The target is a type II toxin-antitoxin system VapC family toxin from a Chloroflexia bacterium.

Target sequence: MIFLDANLFLRFLVPPESPELQRFAVQARSLWRGIRERTVRATTSEVVLHEVCYVLHSPRQYGYDVPKIVKAVTSLVMLPGLDFPSGDRDIYLRALDLWSQHPKLGFADSVIAARCERAGHELATFDRHFQDLSFLQLWQPASSGTDGT

Starting minibinder, 90 residues: SEIDFSAGDAADLKDALDELAELIEKHAGDGIVPNVARFMIEDARDRFAAVIRSAGSSSSRAERDRRLNRIARDYEETRALFRSYMEDQR

Co-folded model of the target and the binder:
Amino acid sequence: MIFLDANLFLRFLVPPESPELQRFAVQARSLWRGIRERTVRATTSEVVLHEVCYVLHSPRQYGYDVPKIVKAVTSLVMLPGLDFPSGDRDIYLRALDLWSQHPKLGFADSVIAARCERAGHELATFDRHFQDLSFLQLWQPASSGTDGT
Amino acid sequence: SEIDFSAGDAADLKDALDELAELIEKHAGDGIVPNVARFMIEDARDRFAAVIRSAGSSSSRAERDRRLNRIARDYEETRALFRSYMEDQR
Repeated sequence: MIFLDANLFLRFLVPPESPELQRFAVQARSLWRGIRERTVRATTSEVVLHEVCYVLHSPRQYGYDVPKIVKAVTSLVMLPGLDFPSGDRDIYLRALDLWSQHPKLGFADSVIAARCERAGHELATFDRHFQDLSFLQLWQPASSGTDGT
Repeated sequence: SEIDFSAGDAADLKDALDELAELIEKHAGDGIVPNVARFMIEDARDRFAAVIRSAGSSSSRAERDRRLNRIARDYEETRALFRSYMEDQR
């Protein structure tokens, strides 16, 4: 089993602009062909997927918009030779869908939301972006005001 | 498999693969979605060619048909991805 880091995604997804990047792109493409053909078994994690999505989206990096990132990353997460721990693939696909609907969330917060949705957890957070997700149960800190009883 | 691939069906799949590859190539290098679509269609075409080459050897008909059915499904997925991208560009 091969664990993929972020560069295996980035060198495959982003058109190369130098001879060095072209060489890495050829190598990444060969590995991804093996994953699609199931001659290579691979896995990754939400930490890697977060880095991929962040680097693709960041204006200081590649600056792609969210719909394009979601389409490209979803296509890779669905490949047959990319294996995940039980249920994680569905979490990542749900996270990508949530992020496309709520672009300000980002991939990492979308994974948090997806995991809370799956398990029925209350989410304790100070991030207001989660307030737009009607399916979430948000933890409420105890009031420090007067008890009106 | 429930689907047999006749010689005519294989020729139709080849034509579909080639047509989609040509369409995607016009957008190659424009970004991450066309690049993914180009990879997927080029991979499907390479696998198609490999299946056809092995058909002149001792490959079983059932295995050949299973491989062609997988290629056809991959074609449809690539076509859907690329059409969705093109609709977003309007």

Every structure here is modelled, and every verdict on binding is a prediction drawn from that model, not a measurement.

Step 1 is V33→T, in helix 2 of the binder, and predicted binding is reduced. V33 rests against target K68, whereas the variant cannot be placed on the target with confidence. Threonine has nearly the shape of valine but trades a methyl for a hydroxyl, which suggests that this spot prefers a nonpolar surface. The starting design remains the incumbent, the best so far.

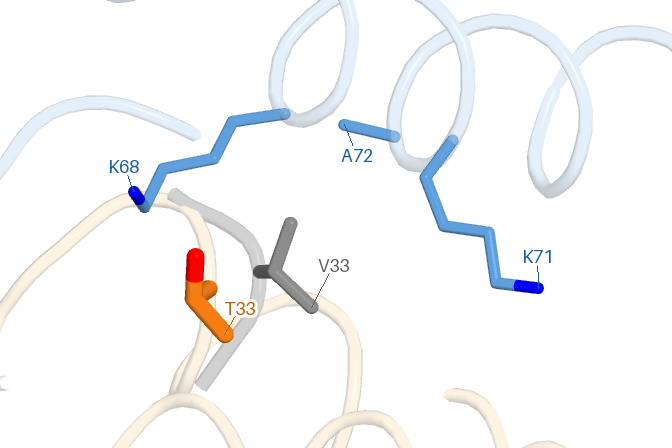
V33→T near target K68, K71 and A72, with the old side chain gray, the new one orange and target residues blue. Throughout, dashed lines are the polar contacts of just the one model drawn; a bond that most other predictions lack is treated as absent in the text.

Step 2, I32→M + D74→R, greatly reduces predicted binding. Binder I32, in helix 2, nestles among target L13, V14, L56, Y64, K68, I69 and A72, while D74, in helix 3, forms a salt bridge with target R36. No reliable complex emerges for the variant. Flexible methionine may fill the pocket poorly, and arginine would face a like charge; either could be responsible.

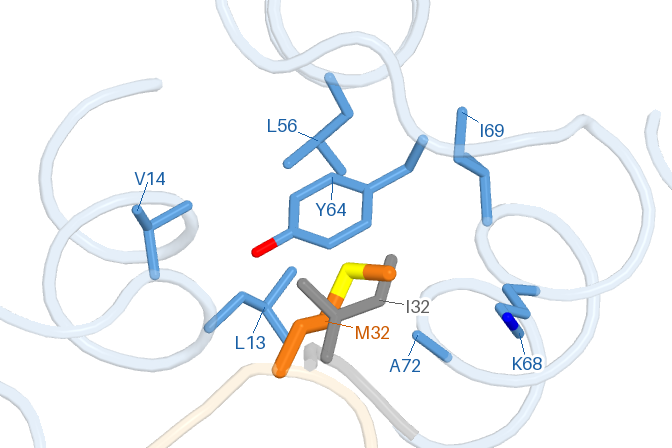
I32→M among target L13, V14, L56, Y64, K68, I69 and A72.

With E2→D in step 3, predicted binding is essentially unchanged. Neither acid makes lasting contact with the target from this binder loop. Small shifts elsewhere, such as binder D30 settling against target P15, bring no clear benefit, and the incumbent stays.

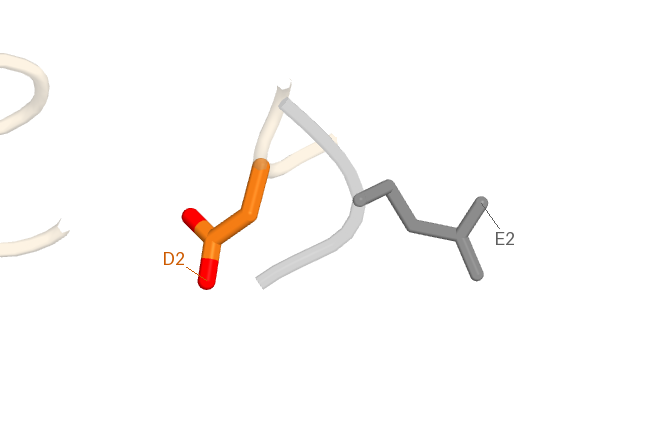
E2→D, with the old binder overlaid on the new pose and no target residue close enough to draw.

Step 4 tries F39→L + S84→A, and predicted binding is sharply reduced. In the incumbent, the F39 ring on helix 2 lies against target F12, R29, W32 and R33, and S84 on helix 3 hydrogen-bonds to target K71. Leucine offers less flat surface to aromatic and arginine neighbours, and alanine has no hydroxyl. The variant's placement is uncertain, and the two losses cannot be separated.

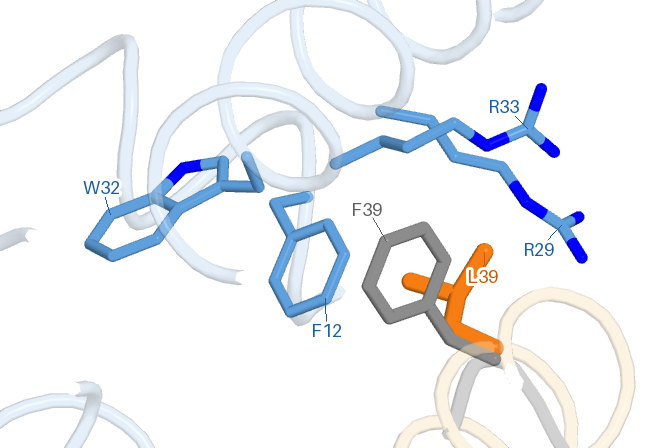
F39→L, overlaid on the earlier pose, with target F12, R29, W32 and R33.

In step 5, I32→W alone brings a large reduction in predicted binding. Isoleucine fits the mostly hydrophobic pocket around target L13, V14 and I69, but tryptophan yields no dependable arrangement. The indole is probably too bulky: an enclosed side chain needs a matching shape as well as nonpolar character.

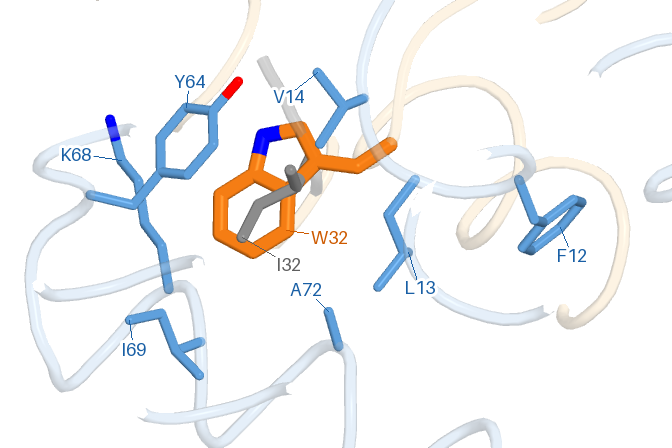
I32→W amid target F12, L13, V14, Y64, K68, I69 and A72.

Step 6 makes E42→Q + R47→E in helix 2, and predicted binding is reduced. Binder E42 pairs with target R29, while neutral Q42 instead leans on target R36. Binder R47 sits near the like charge of R36, and E47 removes that repulsion but finds no steady partner. The bridge from binder D74 to target R36 also disappears, so the lost ion pairs plausibly outweigh the relief.

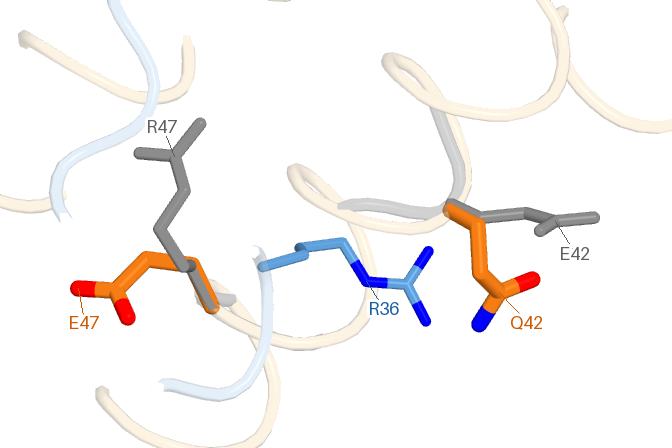
E42→Q + R47→E near target R36, with the old binder overlaid on the new pose.

For V36→T + R47→L, step 7, predicted binding is much reduced. Binder V36, in helix 2, touches the small, nonpolar target A72, and the variant has no trustworthy pose. Leucine at 47 should ease the repulsion from target R36, so a hydroxyl forced against A72 is the likelier problem, though the pair does not prove it.

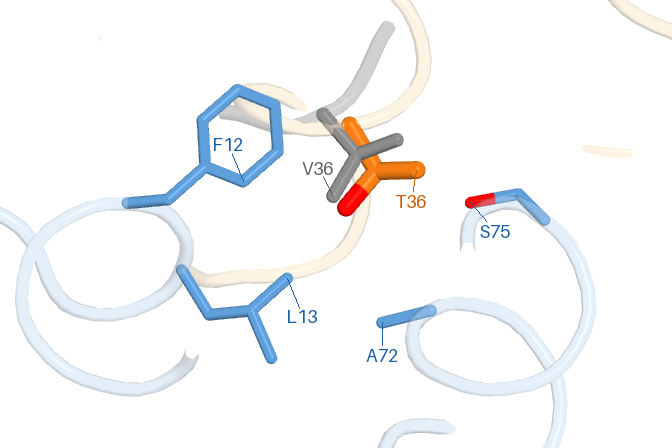
V36→T beside target F12, L13, A72 and S75.

Step 8, D65→S, leaves predicted binding about the same. This position in binder helix 3 engages the target with neither side chain, so its charge appears to matter little. The substitution is not kept.

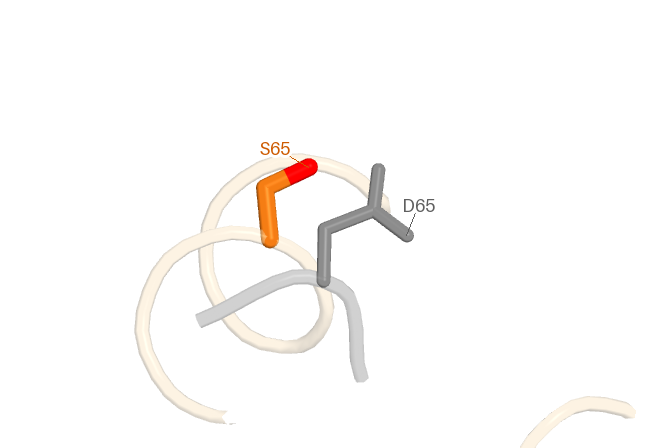
D65→S, with no target residue near enough to show.

Step 9 combines R47→W + R70→E and reduces predicted binding. Tryptophan removes the positive charge near target R36 without gaining a stable contact. On helix 3, where R70 has no regular target partner, E70 forms a salt bridge with target R38. Both changes look harmless or helpful, so the contacts do not explain the result.

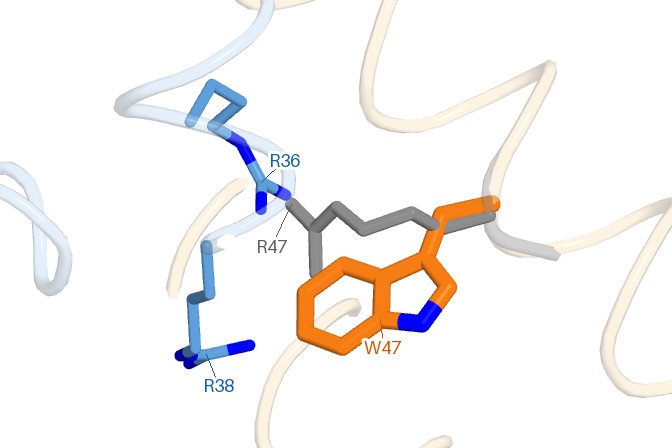
R47→W near target R36 and R38, with the old binder superimposed on the new pose.

Step 10 is V36→M, and predicted binding is reduced again. Valine sits against target A72, while the methionine variant cannot be positioned reliably. Methionine is nonpolar too, so its length or flexibility is the probable cost. Together with step 7, this suggests a site suited to something both compact and hydrophobic.

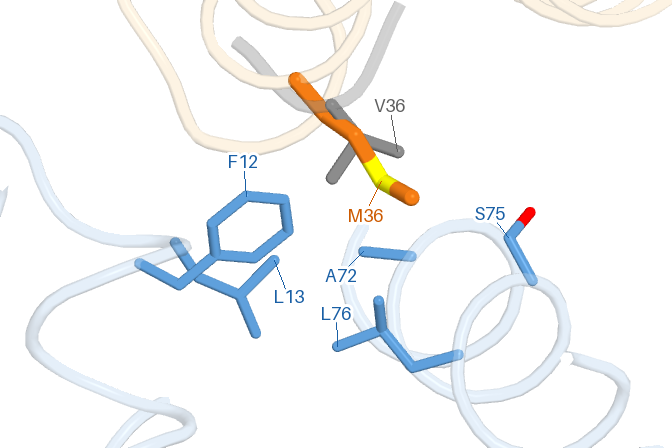
V36→M with target F12, L13, A72, S75 and L76.

Step 11 makes M40→L + A50→R in helix 2, and predicted binding is improved. Binder M40 only grazes target R36 and S75, and L40 is similarly light in its touch, also brushing L79. Binder A50 has no lasting partner, but the longer R50 reaches target E37 in a salt bridge. Elsewhere, binder D30 meets target P15 and binder V33 gains target K71. The new ion pair is an attractive explanation, but neither substitution is tested alone. Both are carried forward in the new incumbent.

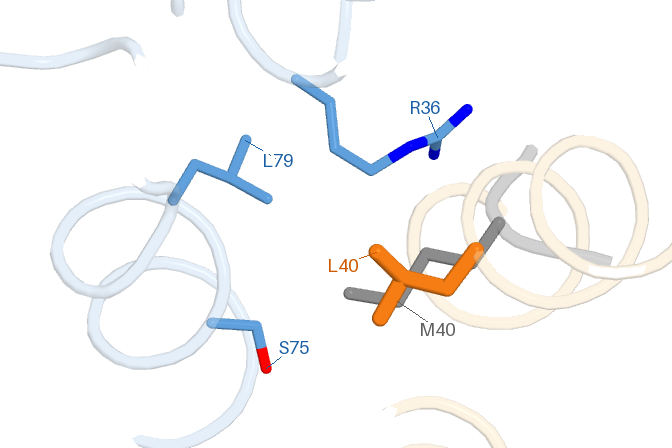
M40→L next to target R36, S75 and L79.

Under I32→Y in step 12, predicted binding is greatly reduced. The close fit of isoleucine among target L13, V14, L56 and their neighbours gives way to an unresolved complex. Tyrosine brings a rigid ring and a hydroxyl to a largely greasy pocket. Like methionine and tryptophan, it lacks the compact, branched shape that this site seems to favor.

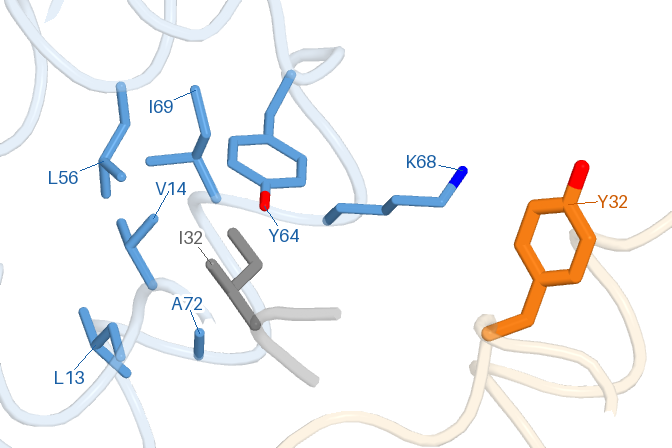
I32→Y, laid onto the earlier pose, among target L13, V14, L56, Y64, K68, I69 and A72.

Step 13, D43→T, improves predicted binding. Binder D43, in helix 2, lies against target R36 and forms a salt bridge with it, but is also close to the negative target E37. Neutral T43 rests on target R33 instead. Escaping the repulsion and gaining that packing are apparently worth more than the bridge, a reminder to judge a charge by all its neighbours. T43 joins L40 and R50 in the incumbent.

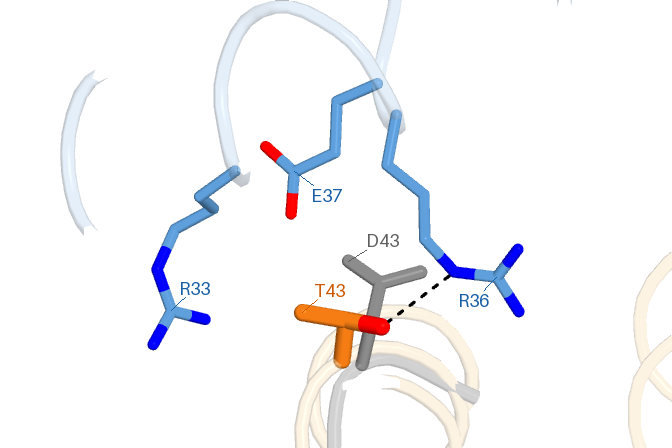
D43→T with target R33, R36 and E37.

After D12→E + D74→E in step 14, predicted binding is effectively unchanged. Position 12, in binder helix 1, has no steady target contact either way. E74 keeps the packing and salt bridge that D74 makes with target R36, so either acid seems to serve. A hydrogen bond from the binder L40 backbone to target R36 and a bridge from binder E42 to target R29 appear without net gain, and the incumbent stands.

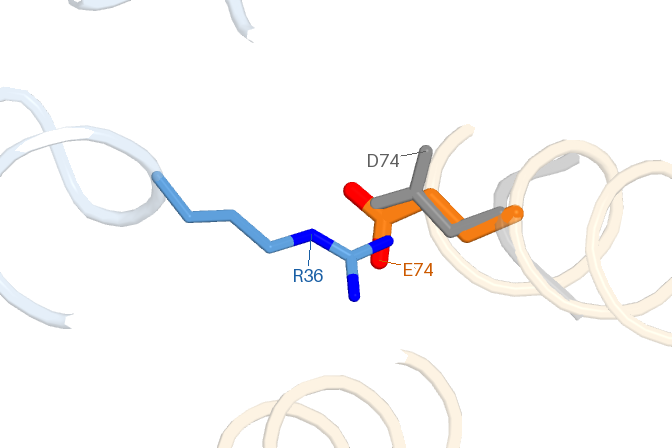
D74→E beside target R36.

Step 15 introduces F39→W + D88→N, with predicted binding strongly reduced. Binder F39 now contacts target R36 as well as F12, R29, W32 and R33, and D88 on helix 3 pairs with target K71. The variant settles into no convincing pose. A larger ring may crowd the site, and the amide gives up the charge that attracts K71, but their shares are unknown.

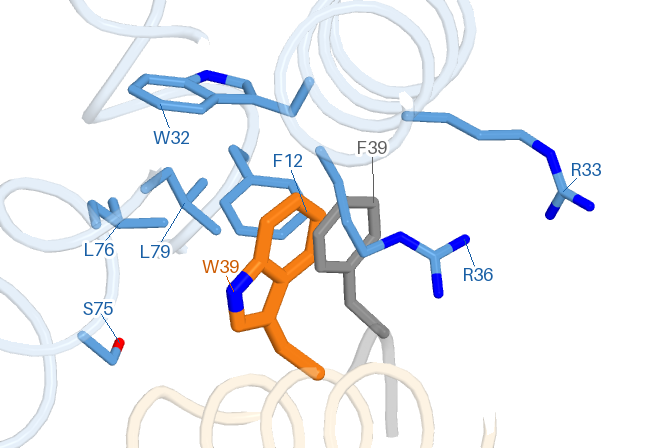
F39→W among target F12, W32, R33, R36, S75, L76 and L79.

In step 16, T43→E + L81→Y reduces predicted binding by a wide margin. Binder T43 touches target R33, and L81 on helix 3 lies along target K71; the variant's contacts cannot be assigned with confidence. Glutamate could restore the repulsion from target E37 seen with aspartate, while tyrosine may be too large for the space leucine occupies.

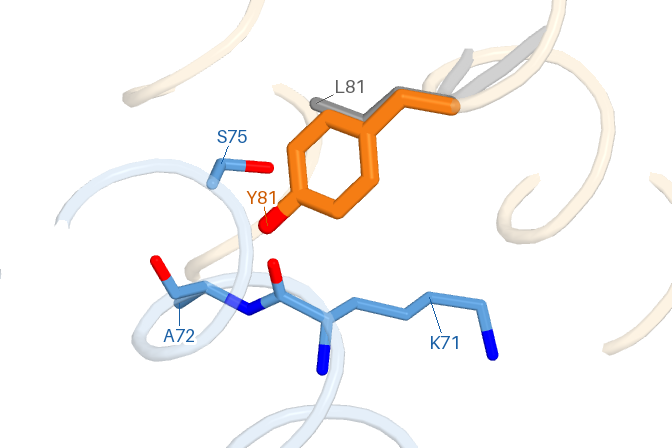
L81→Y, superimposed on the earlier pose, near target K71, A72 and S75.

Step 17 pairs V33→Y + N35→D, and predicted binding is heavily reduced. Binder V33 sits against target K68 and K71, and nearby N35 hydrogen-bonds to the backbone of target L13. Tyrosine adds considerable bulk, and aspartate cannot donate a hydrogen bond as asparagine can. With no secure model of the variant complex, both explanations remain inferences.

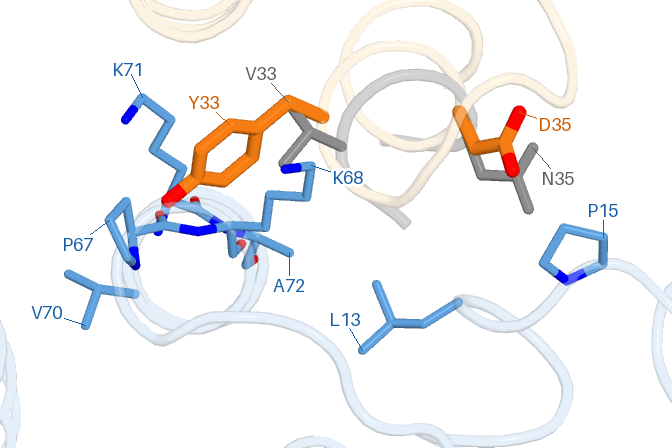
V33→Y + N35→D, laid onto the earlier pose, with target residues including L13, P15, K68 and K71.

Step 18 is S59→A, and predicted binding holds about level. Neither serine nor alanine engages the target from this binder loop, which fits the lack of effect. The incumbent is retained.

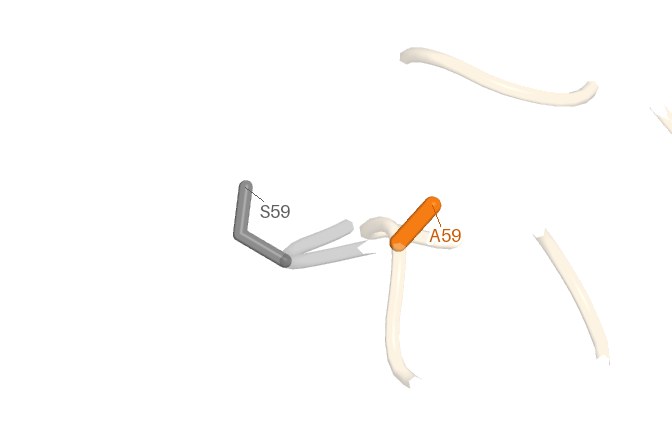
S59→A, with no target residue within drawing range.

The best design overall is the one from step 13, carrying M40→L + D43→T + A50→R, and its predicted binding is greatly improved over the start.

Final sequence: SEIDFSAGDAADLKDALDELAELIEKHAGDGIVPNVARFLIETARDRFARVIRSAGSSSSRAERDRRLNRIARDYEETRALFRSYMEDQR

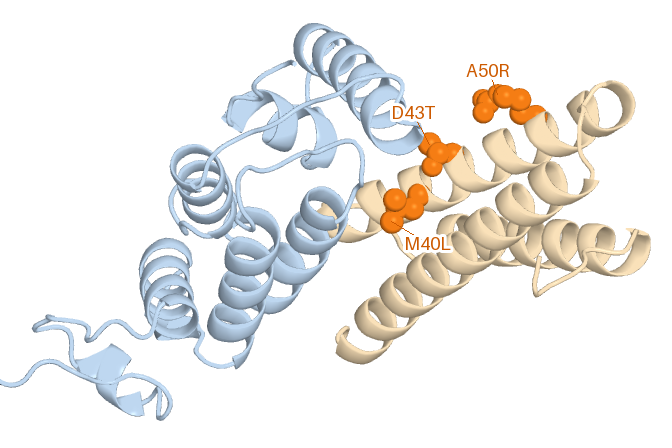
The whole final complex, with the target pale blue, the binder pale orange and side chains that differ from the start as orange spheres.

The predictions favor a binder whose helix 2 presents closely fitted hydrophobic side chains. That means isoleucine at 32 for the pocket around target L13, V14, L56, Y64 and I69, and small nonpolar valines at 33, against target K68 and K71, and at 36, against target A72. Phenylalanine at 39, beside target F12 and W32, and asparagine at 35, bonding to the target L13 backbone, also look worth keeping, although they are changed only in pairs.

Around this core, the favored pattern answers the target's mixed charges: leucine at 40 against target R36, neutral threonine at 43 against target R33, arginine at 50 for target E37, and either acid at 74 for target R36. In the final model, binder D46 also pairs with target R33, and binder L81, Y85 and D88 cover target K68 and K71. The predictions argue against large rings at 32, a polar side chain at 33, a longer one at 36, and an acid at 43 close to target E37. They show little to gain from modest changes away from the interface, and an added salt bridge does not by itself ensure better predicted binding.